# Shaping a minibinder against a mussel protease-family protein

The target was a protein from Mytilus mussels that contains a ubiquitin-like protease family domain, and the sequence used may represent just one domain of it. The site was a largely helical surface where aromatic and aliphatic side chains lay among arginines.

Target sequence: MKNKIMKVCAADEIQQKLQTPPFGFITNTDPHQLPGRHWVACYVDENNILEIFDSYGNSPDALSPYITRYMNLFERTLFNHKRLQSSKTKVCGQYCLFYLMCRCRNYSQKEVIDIFNDDFERNDQFVYDFIEQRFHCCIHNTSVFNQICKCINKL

Starting minibinder, 67 residues long: DEEIVKLLRKYSNDSDAIAIILKRVRNRPSPAIIRKLYELLDSEDDDIWFIAVKALQAFGYFLSSEN

Co-folded model of the target and the binder:
Amino acid sequence: MKNKIMKVCAADEIQQKLQTPPFGFITNTDPHQLPGRHWVACYVDENNILEIFDSYGNSPDALSPYITRYMNLFERTLFNHKRLQSSKTKVCGQYCLFYLMCRCRNYSQKEVIDIFNDDFERNDQFVYDFIEQRFHCCIHNTSVFNQICKCINKL
Amino acid sequence: DEEIVKLLRKYSNDSDAIAIILKRVRNRPSPAIIRKLYELLDSEDDDIWFIAVKALQAFGYFLSSEN
Repeated sequence: MKNKIMKVCAADEIQQKLQTPPFGFITNTDPHQLPGRHWVACYVDENNILEIFDSYGNSPDALSPYITRYMNLFERTLFNHKRLQSSKTKVCGQYCLFYLMCRCRNYSQKEVIDIFNDDFERNDQFVYDFIEQRFHCCIHNTSVFNQICKCINKL
Repeated sequence: DEEIVKLLRKYSNDSDAIAIILKRVRNRPSPAIIRKLYELLDSEDDDIWFIAVKALQAFGYFLSSEN
């Protein structure tokens, strides 16, 4: 569990090649030259199945062309359809950290999604409080690349 | 509240016991119980870890600053 490789990258920095699973990463939907719009999590399990987690529940086609290109390397991809996050907050990075934390503990994508309910603001508050308590001052409702990088190294 | 925390500490390595103890928390948990739940997240036992996560989610609305 603790030995899984976890990284943070811009959309265009996704390594477009197969790597030895399991591993995970958090990627922006913007390439590195842009300020960053939205964070999503990717995890590749020991069966080489790609998991894409988006706190808004968008299909991968709506995220970035770099993610869809990455999907083409895999025979199977899983992604969540249920929206979790409200439109009023910038806690997508916290959702991604929470997802990868659960995956490091071998809880499936379905089990992680099932923790949340249809009250988006409550979901946002829970994930914010949880990540803040676990990582302290790493993330303060700002989607800062450096803060997410510091937190992911503590997984 | 202190009795529940003592029980959680006494059975801190037993996921089944922890689940039973947490079922006895029917009202808003005290800050002491919440702190103990966060301490359980240091467990190497994945079942204990996830029980603590689910309990924190279930109790989170008691700690919300949302008006």

The starting binder met this surface with its third and fourth helices and the loop between them. On helix 3, L41 rested against target F130 and R134, while D42 formed a salt bridge with that arginine. On helix 4, D46 paired with target R105, and W49, F50, V53, L56 and Q57 covered a mostly hydrophobic stretch.

All structures and binding outcomes here were predictions drawn from modelled interfaces, not measurements. A script chose the replacements, and each mutant was built from and compared with the baseline, meaning the best design up to that point.

## Helix 3 against target F130 and R134

The L41P, L56I and Y61T variant was dropped, with far worse predicted binding than the baseline. Both original leucines had leaned on target F130, whereas Y61 on helix 4 only grazed target R122. The mutant could not be placed reliably, so its contacts were unknown. Proline may have disrupted helix 3, but its effect could not be separated from the other replacements.

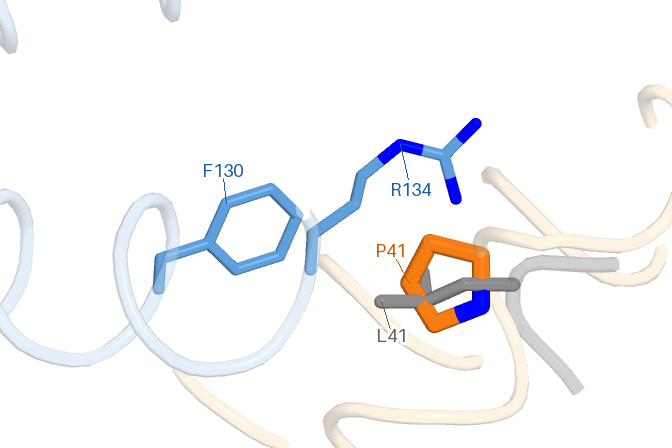
L41P is shown with the old side chain in gray, the new one in orange, and target F130 and R134 in blue. Throughout, dashed lines are the polar contacts of just the one model drawn; the discussion ignores those that don't recur across predictions.

With L41Y under evaluation, the result was a far looser predicted binder than the baseline. The leucine had fitted against target F130 and R134, but the tyrosine version found no dependable binding position. A larger, rigid ring with a polar tip probably did not suit that space.

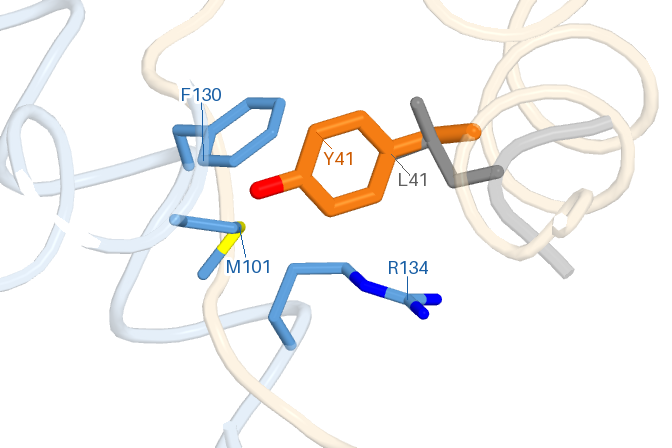
The L41Y variant is laid onto the earlier design's pose, beside target M101, F130 and R134.

As for L41S, L56I and E66N together, the binder was predicted to hold the target more loosely, and its placement was uncertain. E66 on helix 4 had made no lasting contact, while both leucines had touched target F130. A small, polar serine would cover that ring poorly, although the reshaped side chain at binder position 56 may also have contributed.

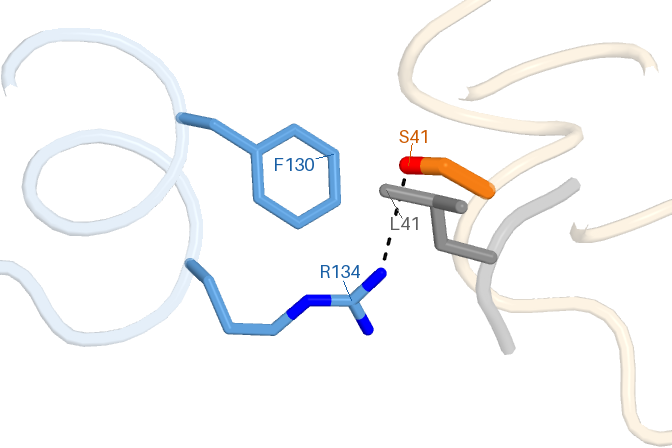
L41S is shown with target F130 and R134.

## Helix 4 from target R105 to R122

The D46E variant brought no predicted gain or loss and was not kept. Like aspartate, glutamate near the start of helix 4 formed a salt bridge with target R105 and a backbone hydrogen bond to target Y107. New contacts elsewhere, including a hydrogen bond from binder Q57 to target N123, may have offset the lost backbone bond from binder S43 to target R105.

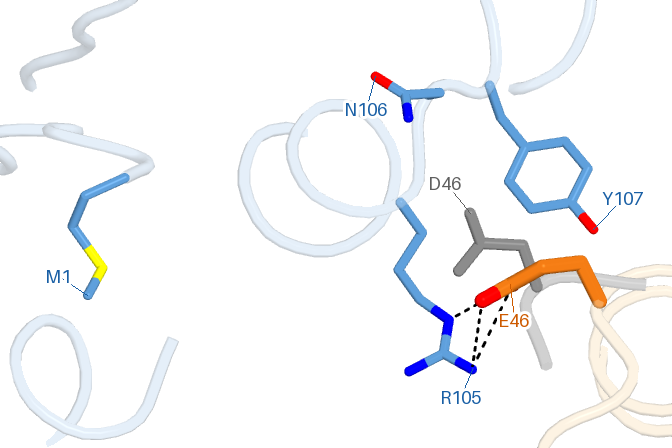
D46E is shown with target M1, R105, N106 and Y107.

Next came F50W, which gave a tighter predicted binder and became the baseline. Phenylalanine at this helix 4 position had touched target Y107 and I115, and tryptophan kept both while reaching target C102 and E111. Binder D46 and W49 also settled against target Y107. The broader ring probably filled surface that phenylalanine had left uncovered.

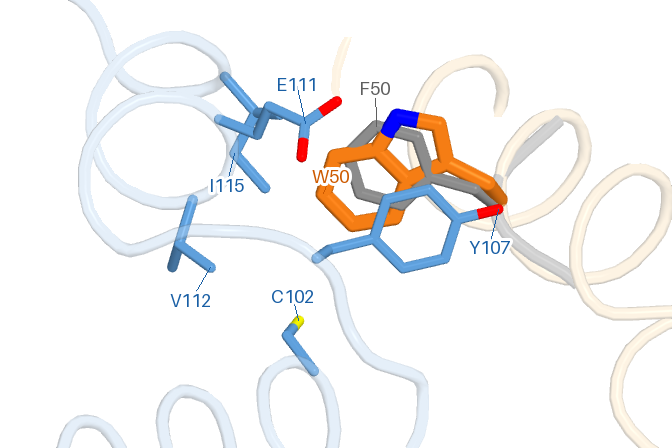
F50W is shown among target C102, Y107, E111, V112 and I115.

With Y61D on this binder, predicted binding was about the same as the baseline's, so tyrosine stayed. It had made no steady contact from its place late in helix 4, whereas aspartate formed a salt bridge with target R122. An exposed charge pair may earn little more than it costs to strip water from the two partners.

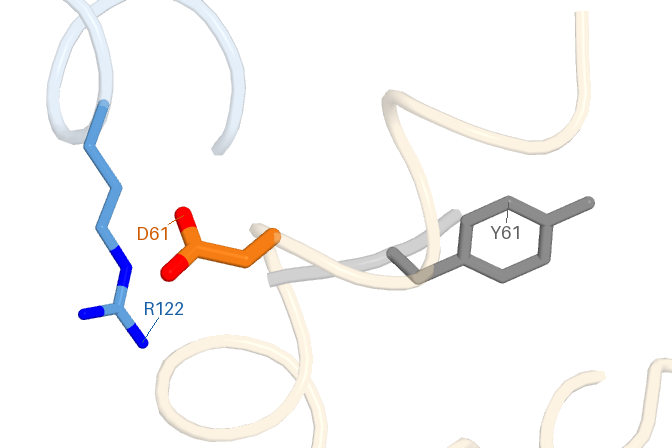
Y61D is shown near target R122, with the old binder laid onto the new pose.

## Around the target's M101 and C102 patch

The W49R variant was discarded, as it was predicted to bind far worse. From helix 4, tryptophan had covered target M101, C102, R105 and Y107, and the mutant had no trustworthy pose. Arginine probably failed both by removing a hydrophobic ring and by bringing positive charge close to target R105.

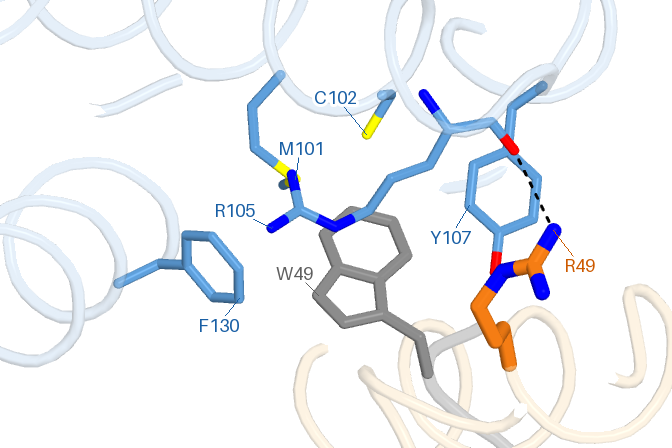
W49R is shown with target M101, C102, R105, Y107 and F130.

When W49Y was evaluated, the result was a looser predicted binder than the baseline. Tyrosine still met target M101 and R105 but lost tryptophan's contacts with target C102 and Y107. Being aromatic was apparently not enough, perhaps because the smaller ring covered less or its hydroxyl sat poorly on this patch.

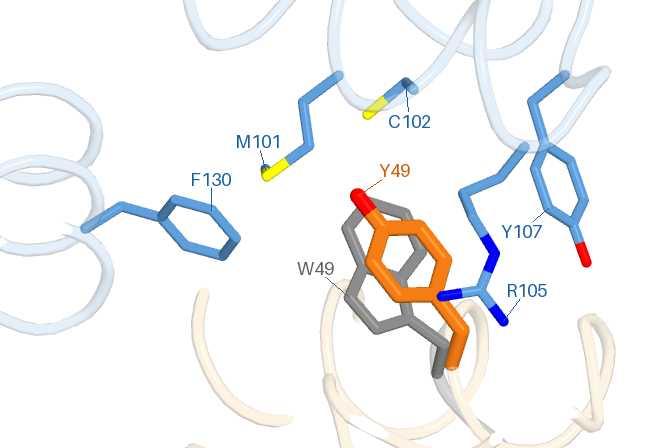
W49Y is shown beside target M101, C102, R105, Y107 and F130.

As for W49F, Q57A and S64R, this mutant was predicted to bind more tightly, and all three helix 4 replacements were carried forward. Phenylalanine kept tryptophan's partners, target M101, C102, R105 and Y107. Alanine retained target F126 but gave up target I115, and the backbone hydrogen bonds from binder positions 57 and 58 to target R122 disappeared.

Where serine had lacked a steady partner, binder R64 touched target Q125 and formed a salt bridge with target D129. That pairing may have helped, but no replacement was tested alone, so the credit belonged to the set.

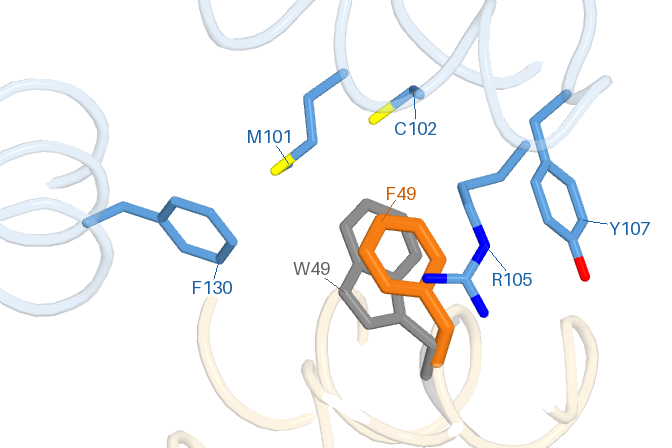
W49F is shown against target M101, C102, R105, Y107 and F130.

## The hydrophobic centre and its polar border

The L41D, F49Y and L56V variant was dropped, with far worse predicted binding and no reliable placement. The leucines had both contacted target F130, and F49 had covered the patch around target M101. A charge beside an aromatic ring, an added hydroxyl and a shorter side chain could each have weakened that hydrophobic fit.

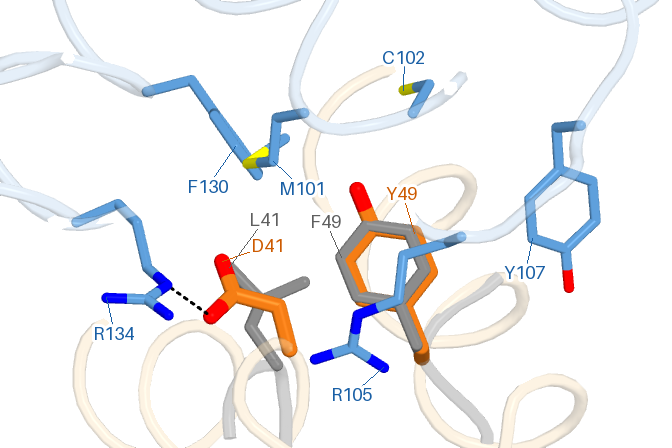
F49Y and L41D are shown with target M101, C102, R105, Y107, F130 and R134.

D46E was then evaluated on the updated baseline, and it gave a looser predicted binder. Glutamate preserved the salt bridge to target R105 and the backbone bond to target Y107, but lost the close fit against that tyrosine which aspartate had acquired alongside F50W. This may explain why the replacement had been neutral earlier, when there was no such contact to lose.

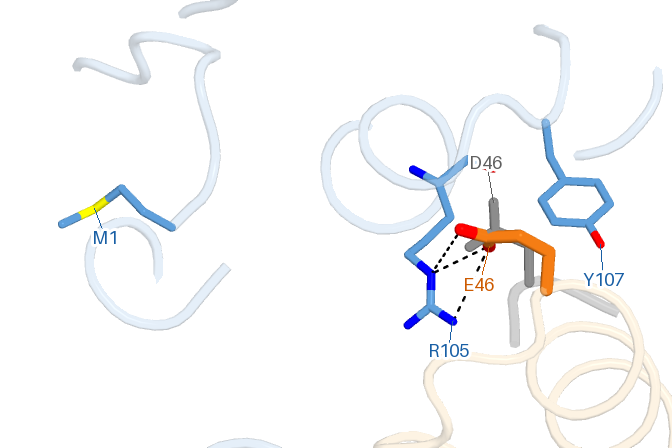
D46E is shown near target M1, R105 and Y107.

With V53L in the middle of helix 4, the binder was predicted to hold the target more loosely. Leucine touched target F98, I115 and F130, just as valine had. However, binder F49 lost contact with target Y107, and binder L56 with target F130. The extra bulk may have propped the helix away from the surface.

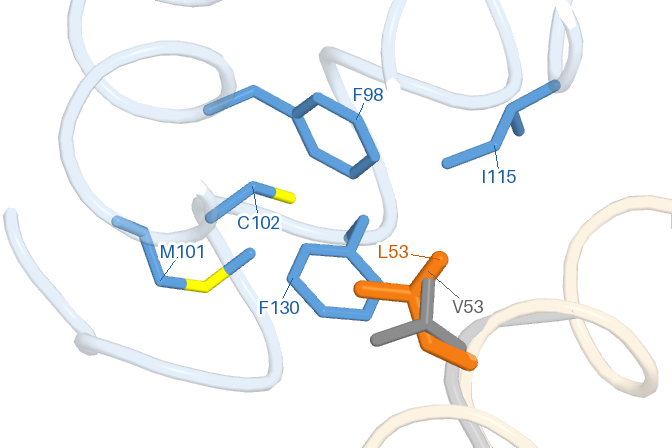
V53L is shown among target F98, M101, C102, I115 and F130.

The F49Y, W50I and A57Y variant was set aside for worse predicted binding. Alanine had touched only target F126, while Y57 also reached target I115, F116 and R122 and made hydrogen bonds to target N117, R122 and N123. Meanwhile, Y49 lost target M101 and Y107, and I50 kept only target Y107 from tryptophan's broad footprint. The losses at the aromatic pair plausibly outweighed any benefit farther along the helix.

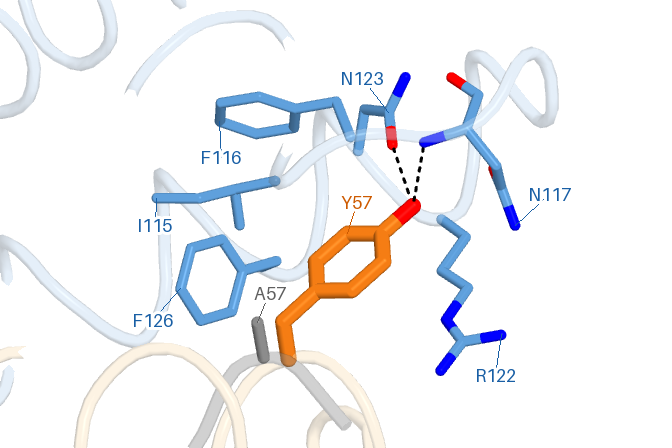
A57Y is shown with target I115, F116, N117, R122, N123 and F126.

Evaluating S43H, E44N and D47N gave a binder predicted to be about as tight as the baseline, and none was kept. In the binder's loop, histidine retained serine's hydrogen bond to target R105, which came from the backbone. Like the acids they replaced, N44 only brushed target R105, and N47 on helix 4 only brushed target Y107. These side chains appeared to contribute little.

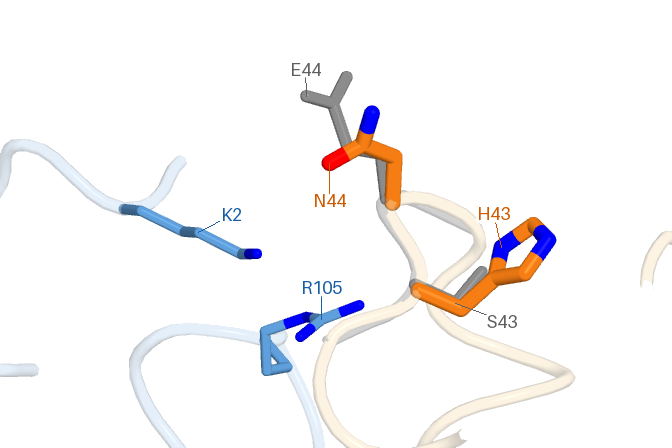
S43H and E44N are shown beside target K2 and R105.

As for V53D, K54P and A57E, predicted binding was far looser, and no credible binding arrangement emerged. The original helix 4 residues had collectively covered target F98, I115, F126 and F130. Acids facing those hydrophobic groups and a proline within the helix were all likely liabilities, though their separate costs were unknown.

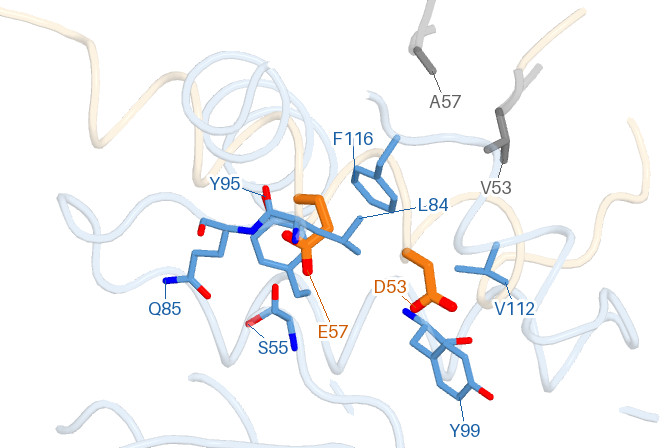
V53D and A57E are shown with the variant laid onto the earlier design's pose, alongside target S55, L84, Q85, Y95, Y99, V112 and F116.

## Helix 4 beside target F130 and R122

The L56F variant was dropped because it was predicted to bind worse. Phenylalanine still met target F130, as leucine had, but binder Y38 and V53 lost their contacts with that ring. The larger side chain seemed to crowd out neighbours that shared the same partner.

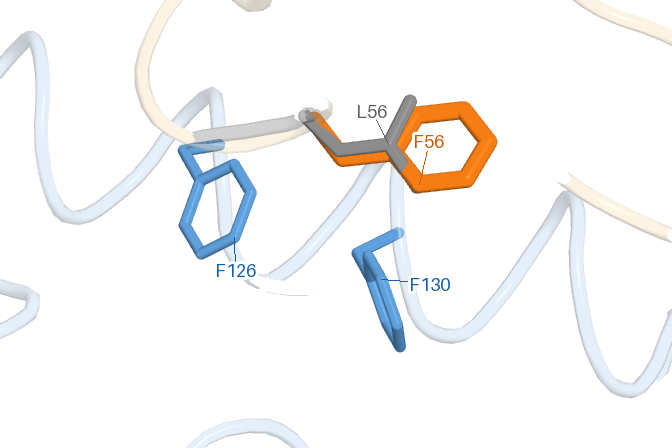
L56F is shown with target F126 and F130.

Y61D came up for evaluation again, and the resulting mutant was a tighter predicted binder that became the baseline. Tyrosine had been resting against target R122, and aspartate turned that contact into a salt bridge. Binder L41 gained a backbone hydrogen bond to target R105, while binder D46 and F49 lost their close fit against target Y107.

The same salt bridge had brought no gain earlier, so it could not explain the result alone. One possibility was that aspartate now eased repulsion between target R122 and binder R64, which the earlier mutant had lacked.

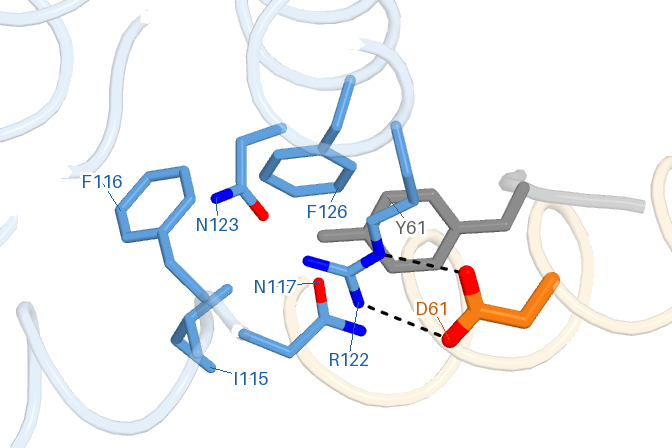
Y61D is shown with target I115, F116, N117, R122, N123 and F126.

## The interface as a whole

The best design overall carried W49F, F50W, Q57A, Y61D and S64R, and its predicted binding was far better than that of the starting binder.

Final sequence: DEEIVKLLRKYSNDSDAIAIILKRVRNRPSPAIIRKLYELLDSEDDDIFWIAVKALAAFGDFLRSEN

Its interface was modelled with confidence. Binder R64 lay against target R122 and no longer formed the salt bridge with target D129, a reminder that a contact seen when a replacement arrives may not persist.

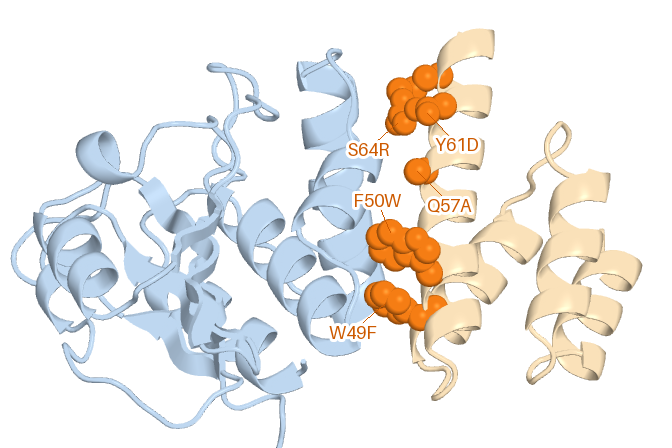
The whole final complex is shown with the target in pale blue, the binder in pale orange, and side chains that differ from the start as orange spheres.

The predictions favored a closely fitted hydrophobic centre. That meant leucines at binder positions 41 and 56 against target F130, and a compact valine at 53 against target F98, I115 and F130. Binder position 49 suited phenylalanine or tryptophan over target M101 and C102, while 50 benefited from tryptophan's reach across target C102, Y107, E111 and I115. Alanine sufficed at 57, at least in the combination tested.

Around that centre, the favored design answered target arginines with acids: binder D42 with target R134, D46 with R105, and D61 with R122. Context mattered, since the preferences for aspartate over glutamate at 46 and over tyrosine at 61 emerged only after other replacements.

The predictions argued against extra bulk at binder positions 41, 53 and 56, and against arginine or tyrosine at 49. Combined mutants also suggested avoiding prolines in the interface helices and acids facing the hydrophobic centre. On this surface, the predictions favored a larger side chain where it reached new ground without costing its neighbours their contacts.